# Minibinder variants against a Toprim domain-containing protein

The target is a Toprim domain-containing protein from Sphaeropleales.

Target sequence: MVFSCLPWQQQQPGSEAGLPTLDSIVLVEGDQDQRAVARAVNAPVYVCDGTRVLKEHVKPELAMLQQLGRPLVVLTDPDERGRELRLHLEAAMGPLLHAFVPEPAAAALVDGPVHGVGNRGIEHVVPVGVQQALKGARLSFAADRQVWGMERLRELRLANAYDDADGVVHGPGGAADRRRQLCALLGLGRCSGAQLLTALNRFFDEETVMAALAQLATA

Starting binder: NKKLKSFWKILKIFVRVLIKFAKSIKNISKEEKKLFKEMKKLIKKGGSGDPDAIKKLMKILKKFFKISGNPSFDSFKELFKKIQKEYKEIQKQ

Computed backbone of the complex, before any changes:
């Protein structure tokens, strides 16, 4: 079960020097993300600085990171920029471990980010939430994996059906709302149908996705 | 000479990654910070494949890994051993 052990419910009691040690190098977007990781674990952090990682002169630095012989774990904000960074790092470095911070399904239906509530940046995640995301990190799949297609997303009501374009009655909850909820449970942030399709094929085994969908049926 | 130019590029990349990595380390001593400043200066000033710049930078790196007790740098220390082997091979020429 992707969400069987919620990070916030398992906070460690007032430990001062007892942060867990992670044998990984954590790749993050920016300095604020680095600080969030530092509050949660003892682990080295490499800050990608967004678009800087796309530049040709940075590729040798990424190759050097791979030579250090420690697992590399990507942790980004659950938004379009974060997802783009994950894909760009994969293009430069090959398969990487990816950590995601899930959110409650109900939070996905609140319009826009709200200060304090619905704020999706990892800088606002409590330390135990970051710990659980990093412990649950999993290796990405091959870029050509196609377990998921747009037809399957439509069958699961995660993408607009052809009938929506013709003004036909929408199913319960609508595809956009169901997609928002699934993406929250998977820690992806808001995705188009195409963005969700990419993420499902790249980052999640089928069991994980189906378990998250089952949560939507019971909530 | 081509080998020295290529080696210099590798060494600069190693130092840049090491310094960037060090920003995430909380307990960096004043001596370690001083060595990082010297490394930065050398990689900015050094000409491509300059044997003297390479020699100086290798000495500074060796000193850094000798004085650093921080286990966060252990993987860099292991990689540096491989870089030292390559340097010795180039010096045989």

All structures and binding effects here are computed estimates, untested by experiment.

## Helix 1 and its surroundings

Problem: Is the V17T variant predicted to be a stronger binder?

Solution: No, a weaker one. In the parent, here the starting binder, Val17 of helix 1 packs against the target's helical Glu61 and Met64. With threonine, no reliable bound arrangement emerges. The two side chains are similar in size, so burying a hydroxyl is the likely cost.

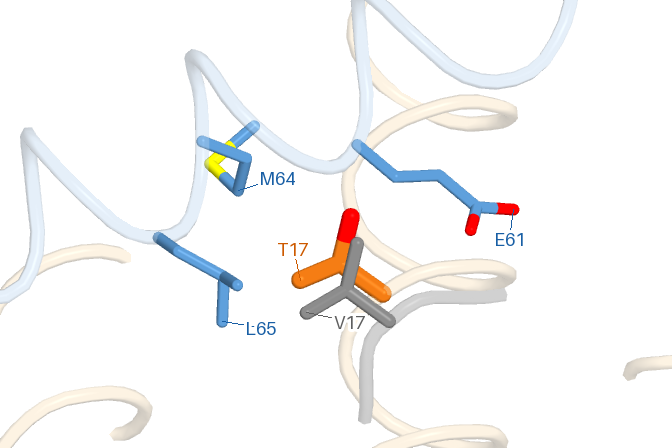
V17T beside Glu61, Met64 and Leu65, with the old side chain gray, the new one orange and target residues blue. Throughout, dashed lines are the polar contacts of just the one model drawn; the description keeps to bonds found in a majority of the models.

Problem: Would you expect D52K to help this binder engage the target?

Solution: No, predicted engagement seems unaffected. Neither charge at this helix 3 position makes lasting contact with the target. A salt bridge appears between binder Lys26 and target Glu16, without evident benefit. The parent is kept.

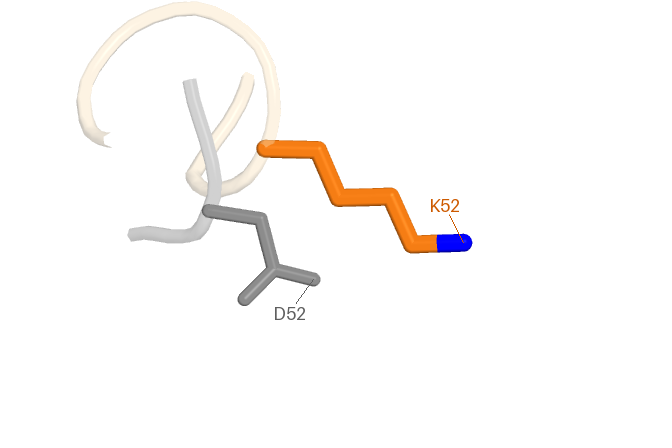
D52K, with no target residue near enough to draw.

Problem: Could I13L, R16E and L79A together give the binder a tighter hold?

Solution: No, the predicted hold is looser. In the parent, helix 1's Ile13 rests on target Pro60, Glu61 and Met64, Arg16 grazes target Glu61, and helix 4's Leu79 meets target Met64 and Gln67. The variant's placement is uncertain. Lost packing or repulsion between glutamates could be responsible, but the effects cannot be separated.

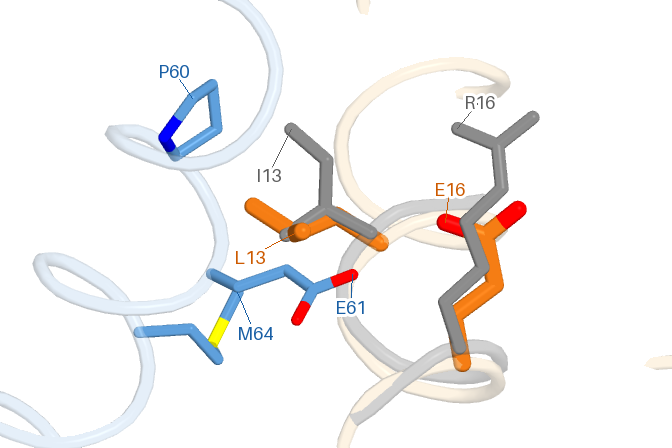
I13L and R16E near target Pro60, Glu61 and Met64.

Problem: Would the K20E, S24L and S75Y variant be a stronger or a weaker candidate?

Solution: Much weaker, the prediction suggests. On the parent's helix 1, Lys20 lies against target Tyr46, and Ser24 hydrogen-bonds to the backbone of target Val45, both in a strand. On helix 4, Ser75 sits against target Leu68 and Arg70. The variant finds no dependable position, perhaps because it reverses a charge and puts bulky groups where serines fit.

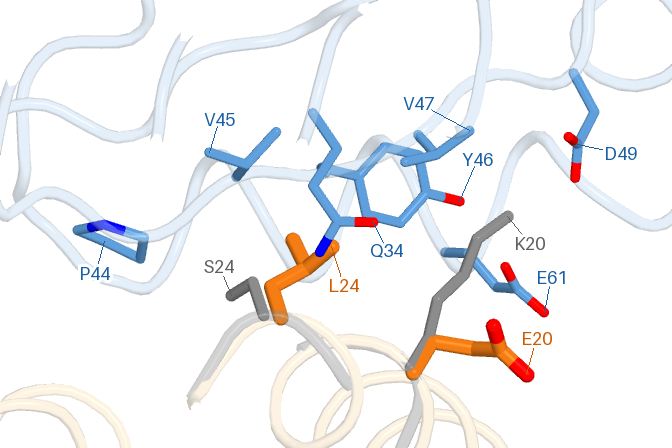
S24L and K20E overlaid on the parent's pose, near target Gln34, Val45, Tyr46 and Glu61.

Problem: Would V17A, K20F and F76V together hurt the binder's grip?

Solution: Yes, they are predicted to weaken it greatly, and no convincing complex forms. Binder Val17 and helix 4's Phe76 both shrink, plausibly sacrificing packing on target Met64 and Leu68 respectively, while a rigid ring replaces the lysine beside target Tyr46. No single mutation can be blamed, and the starting binder remains the parent.

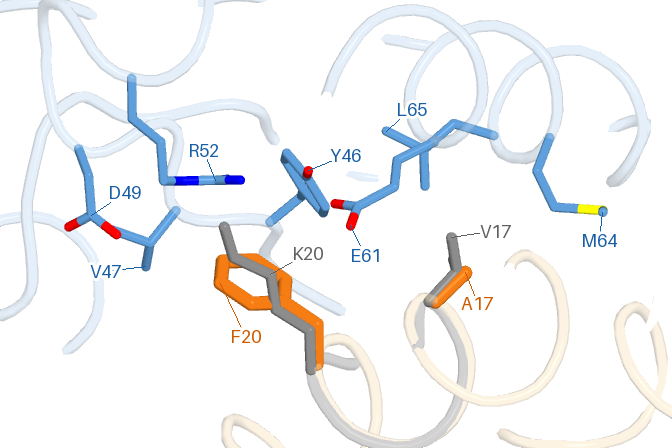
K20F and V17A overlaid on the parent's pose, near target Tyr46, Glu61 and Met64.

## Helix 4 and the edges of the interface

Problem: Is the L79F variant a stronger binder in the model?

Solution: Yes, stronger. Phe79 preserves the leucine's contacts with target Met64 and Gln67 and also reaches Leu68. The broader ring probably covers more of this largely nonpolar helix face. This variant becomes the parent.

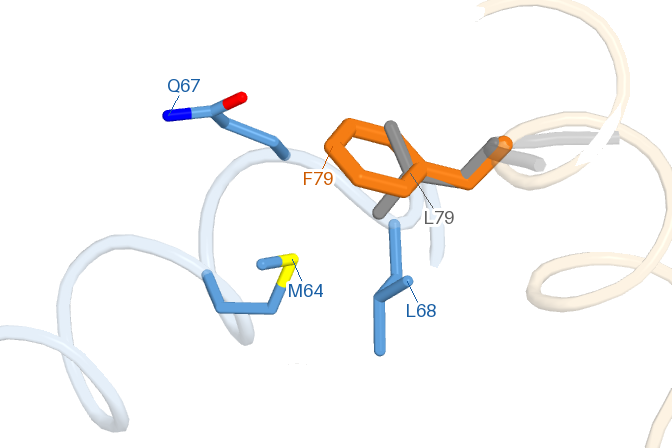
L79F against target Met64, Gln67 and Leu68.

Problem: Would you expect K20L to help the binder engage the target?

Solution: No, it is expected to hinder engagement. In the current parent, Lys20 packs on target Tyr46, hydrogen-bonds to it and forms a salt bridge with target Glu61. Leucine retains only the packing, and a new hydrogen bond from binder Ser24 to the target's Ala43 backbone does not compensate. The charged tip appears to matter, so lysine stays.

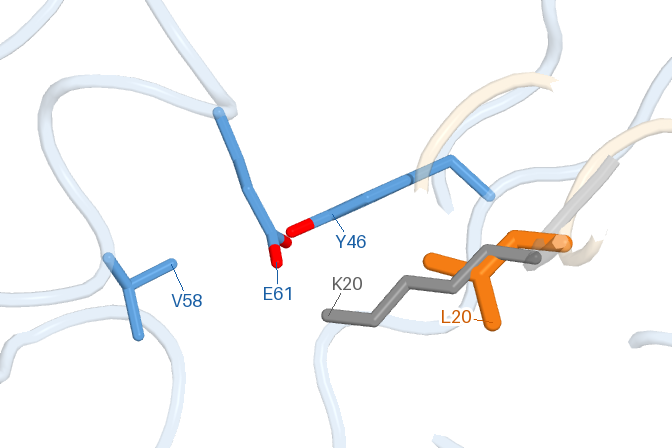
K20L near target Tyr46, Val58 and Glu61.

Problem: Could K45T give the binder a tighter hold?

Solution: No, the modeled hold stays similar. Neither lysine nor threonine at this helix 2 position touches the target consistently, which probably explains the indifference. The mutation is dropped.

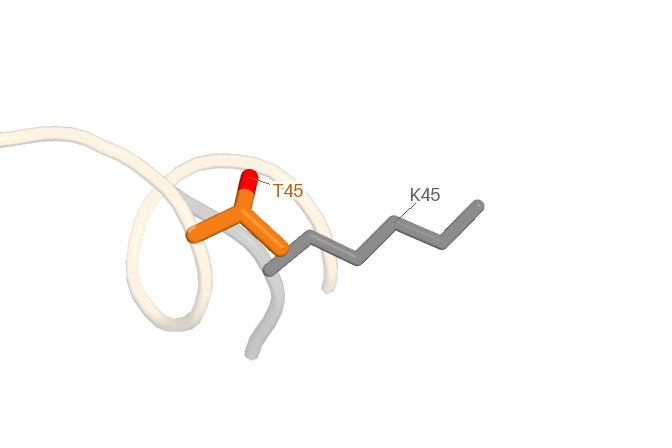
K45T, with no target residue close enough to show.

Problem: Would the R16A, F21Y and S24Q variant be a stronger or a weaker candidate?

Solution: Weaker, by prediction. All three lie on helix 1. Ala16, like the arginine, only brushes target Glu61. Tyr21 stays on target Pro44 and adds a hydrogen bond to Arg70, while Gln24 keeps the bond to the target's Val45 backbone but leaves Pro44. The binder shifts, and its Lys20 stops packing on target Tyr46. That displacement may outweigh the new bond, though its cause is unresolved. The parent is unchanged.

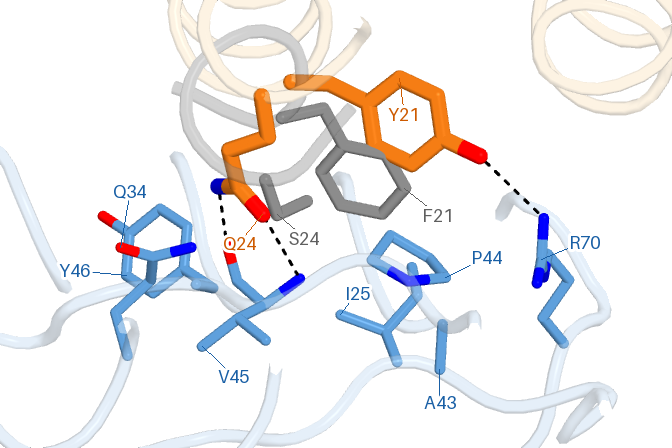
S24Q and F21Y near target Pro44, Val45, Tyr46 and Arg70.

Problem: Would K23Y hurt the binder's grip?

Solution: No, predicted binding holds steady. Lysine and tyrosine alike only skim target Gln34 from helix 1, so the ring seems to find little to pack against. Lysine is retained.

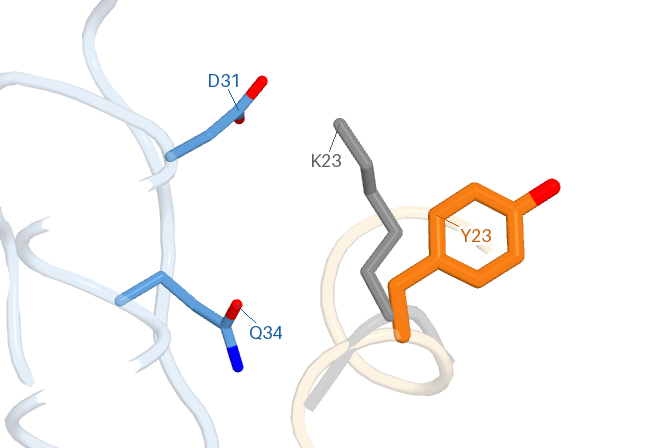
K23Y near target Asp31 and Gln34.

Problem: Is the I10Q, E38Q and S72Q variant computed to be a stronger binder?

Solution: Yes, stronger. Position 10 on helix 1 remains at the fringe of target Met64, and position 38 on helix 2 makes no stable contact. On helix 4, Ser72 scarcely reached target Arg70, whereas the longer Gln72 hydrogen-bonds to it, packs on target Asn42 and bonds to that residue's backbone. These loop contacts offer a plausible explanation, but S72Q is not tested alone. All three mutations carry forward.

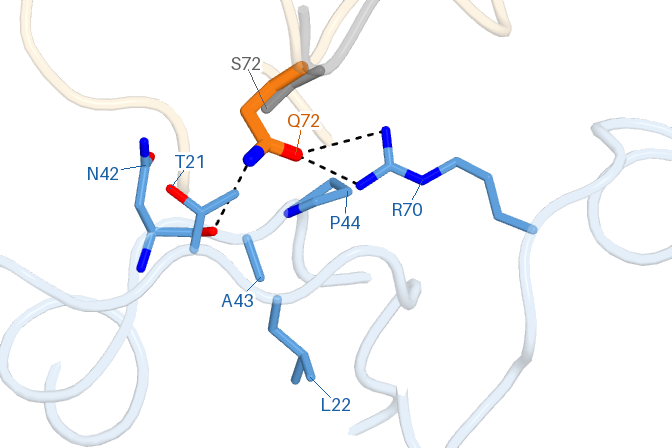
S72Q near target Asn42, Ala43, Pro44 and Arg70.

## The nonpolar center

Problem: Would you expect F14L to help the binder engage the target?

Solution: Yes, the model says it should help. Both residues pack on target Met64 from helix 1, so the contacts do not explain the gain. Leucine may simply fit more comfortably, and it joins the parent.

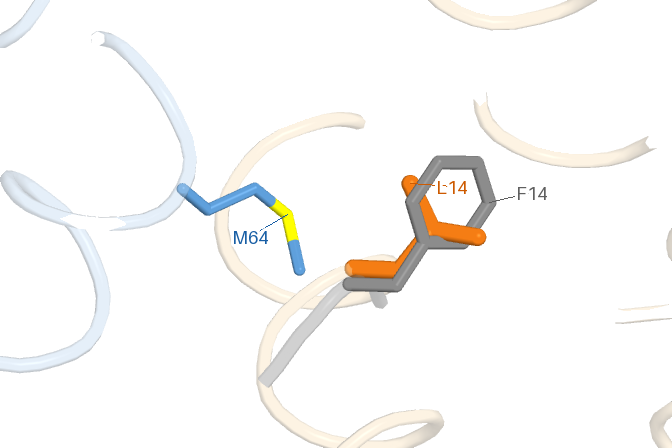
F14L beside target Met64.

Problem: Could F21W give the binder a tighter hold?

Solution: No, a looser hold is predicted. Phe21 nestles among target Ile25, Pro44, Val45, Tyr46 and Leu65. Tryptophan trades Val45 and Tyr46 for Leu68 and Arg70, while binder Val17 gains contact with target Leu65. The larger ring may sit less well in this pocket, and phenylalanine stays.

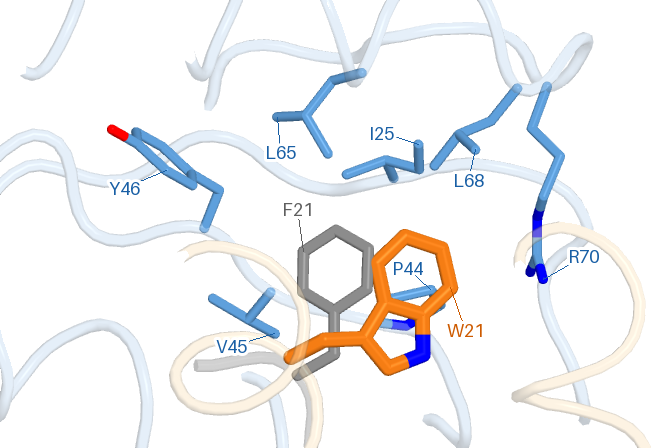
F21W among target Ile25, Pro44, Val45, Tyr46, Leu65, Leu68 and Arg70.

Problem: Would the F76L variant be a stronger or a weaker candidate?

Solution: Stronger, it seems from the model. Leu76 packs on target Leu68 as phenylalanine did, but other contacts rearrange. Binder Arg16 settles against target Glu61, and binder Lys23 forms a salt bridge with target Asp31. Binder Phe21 exchanges target Val45 and Tyr46 for Leu68, and Ser24 loses its bond to the Val45 backbone. The smaller side chain may let the binder seat better. This variant becomes the parent.

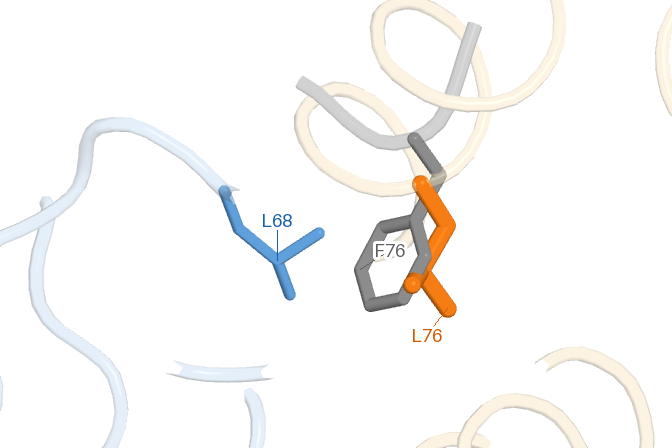
F76L beside target Leu68.

Problem: Would F21H hurt the binder's grip?

Solution: Yes, predicted binding weakens sharply. Phe21 now contacts target Ile25, Pro44, Leu65 and Leu68, whereas the histidine variant has no trustworthy placement. A smaller, polar ring probably suits these nonpolar surroundings poorly. The parent stands.

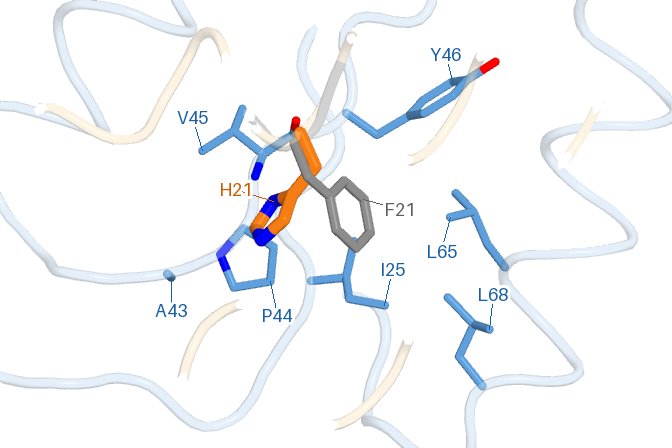
F21H overlaid on the parent's pose, near target Ile25, Pro44, Leu65 and Leu68.

## What the target favors

The best design carries I10Q, F14L, E38Q, S72Q, F76L and L79F. It has a confidently modeled interface and is predicted to bind far better than the starting binder.

Final sequence: NKKLKSFWKQLKILVRVLIKFAKSIKNISKEEKKLFKQMKKLIKKGGSGDPDAIKKLMKILKKFFKISGNPQFDSLKEFFKKIQKEYKEIQKQ

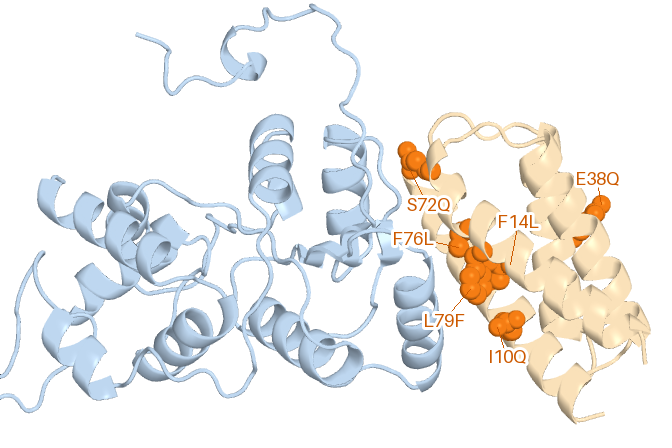
The final complex, with the target pale blue, the binder pale orange and mutated side chains as orange spheres.

The predictions favor nonpolar side chains of well-matched size on binder helices 1 and 4. Ile13, Leu14 and Val17 cover the target helix around Glu61 and Met64, Phe21 fills the pocket by Ile25 and Leu65, and Leu76 and Phe79 meet Leu68. Leucine is preferred to phenylalanine at 14 and 76, and the reverse holds at 79.

Around this center, the models favor polar partners. Binder Lys20 engages target Tyr46, Glu61 and the Val47 backbone, while Lys23 pairs with target Asp31 and Glu78 with target Arg70. Serines at 24 and 75 fit against the target, although their replacements are tested only in combination. Binder Gln72 ends up packing on target Ala43 and Pro44, so its earlier hydrogen bonds may be dispensable.

The predictions argue against a hydroxyl at 17, losing the lysine at 20, and a larger or more polar ring at 21. The mutations tried away from the interface, at 45 and 52, offer no predicted gain.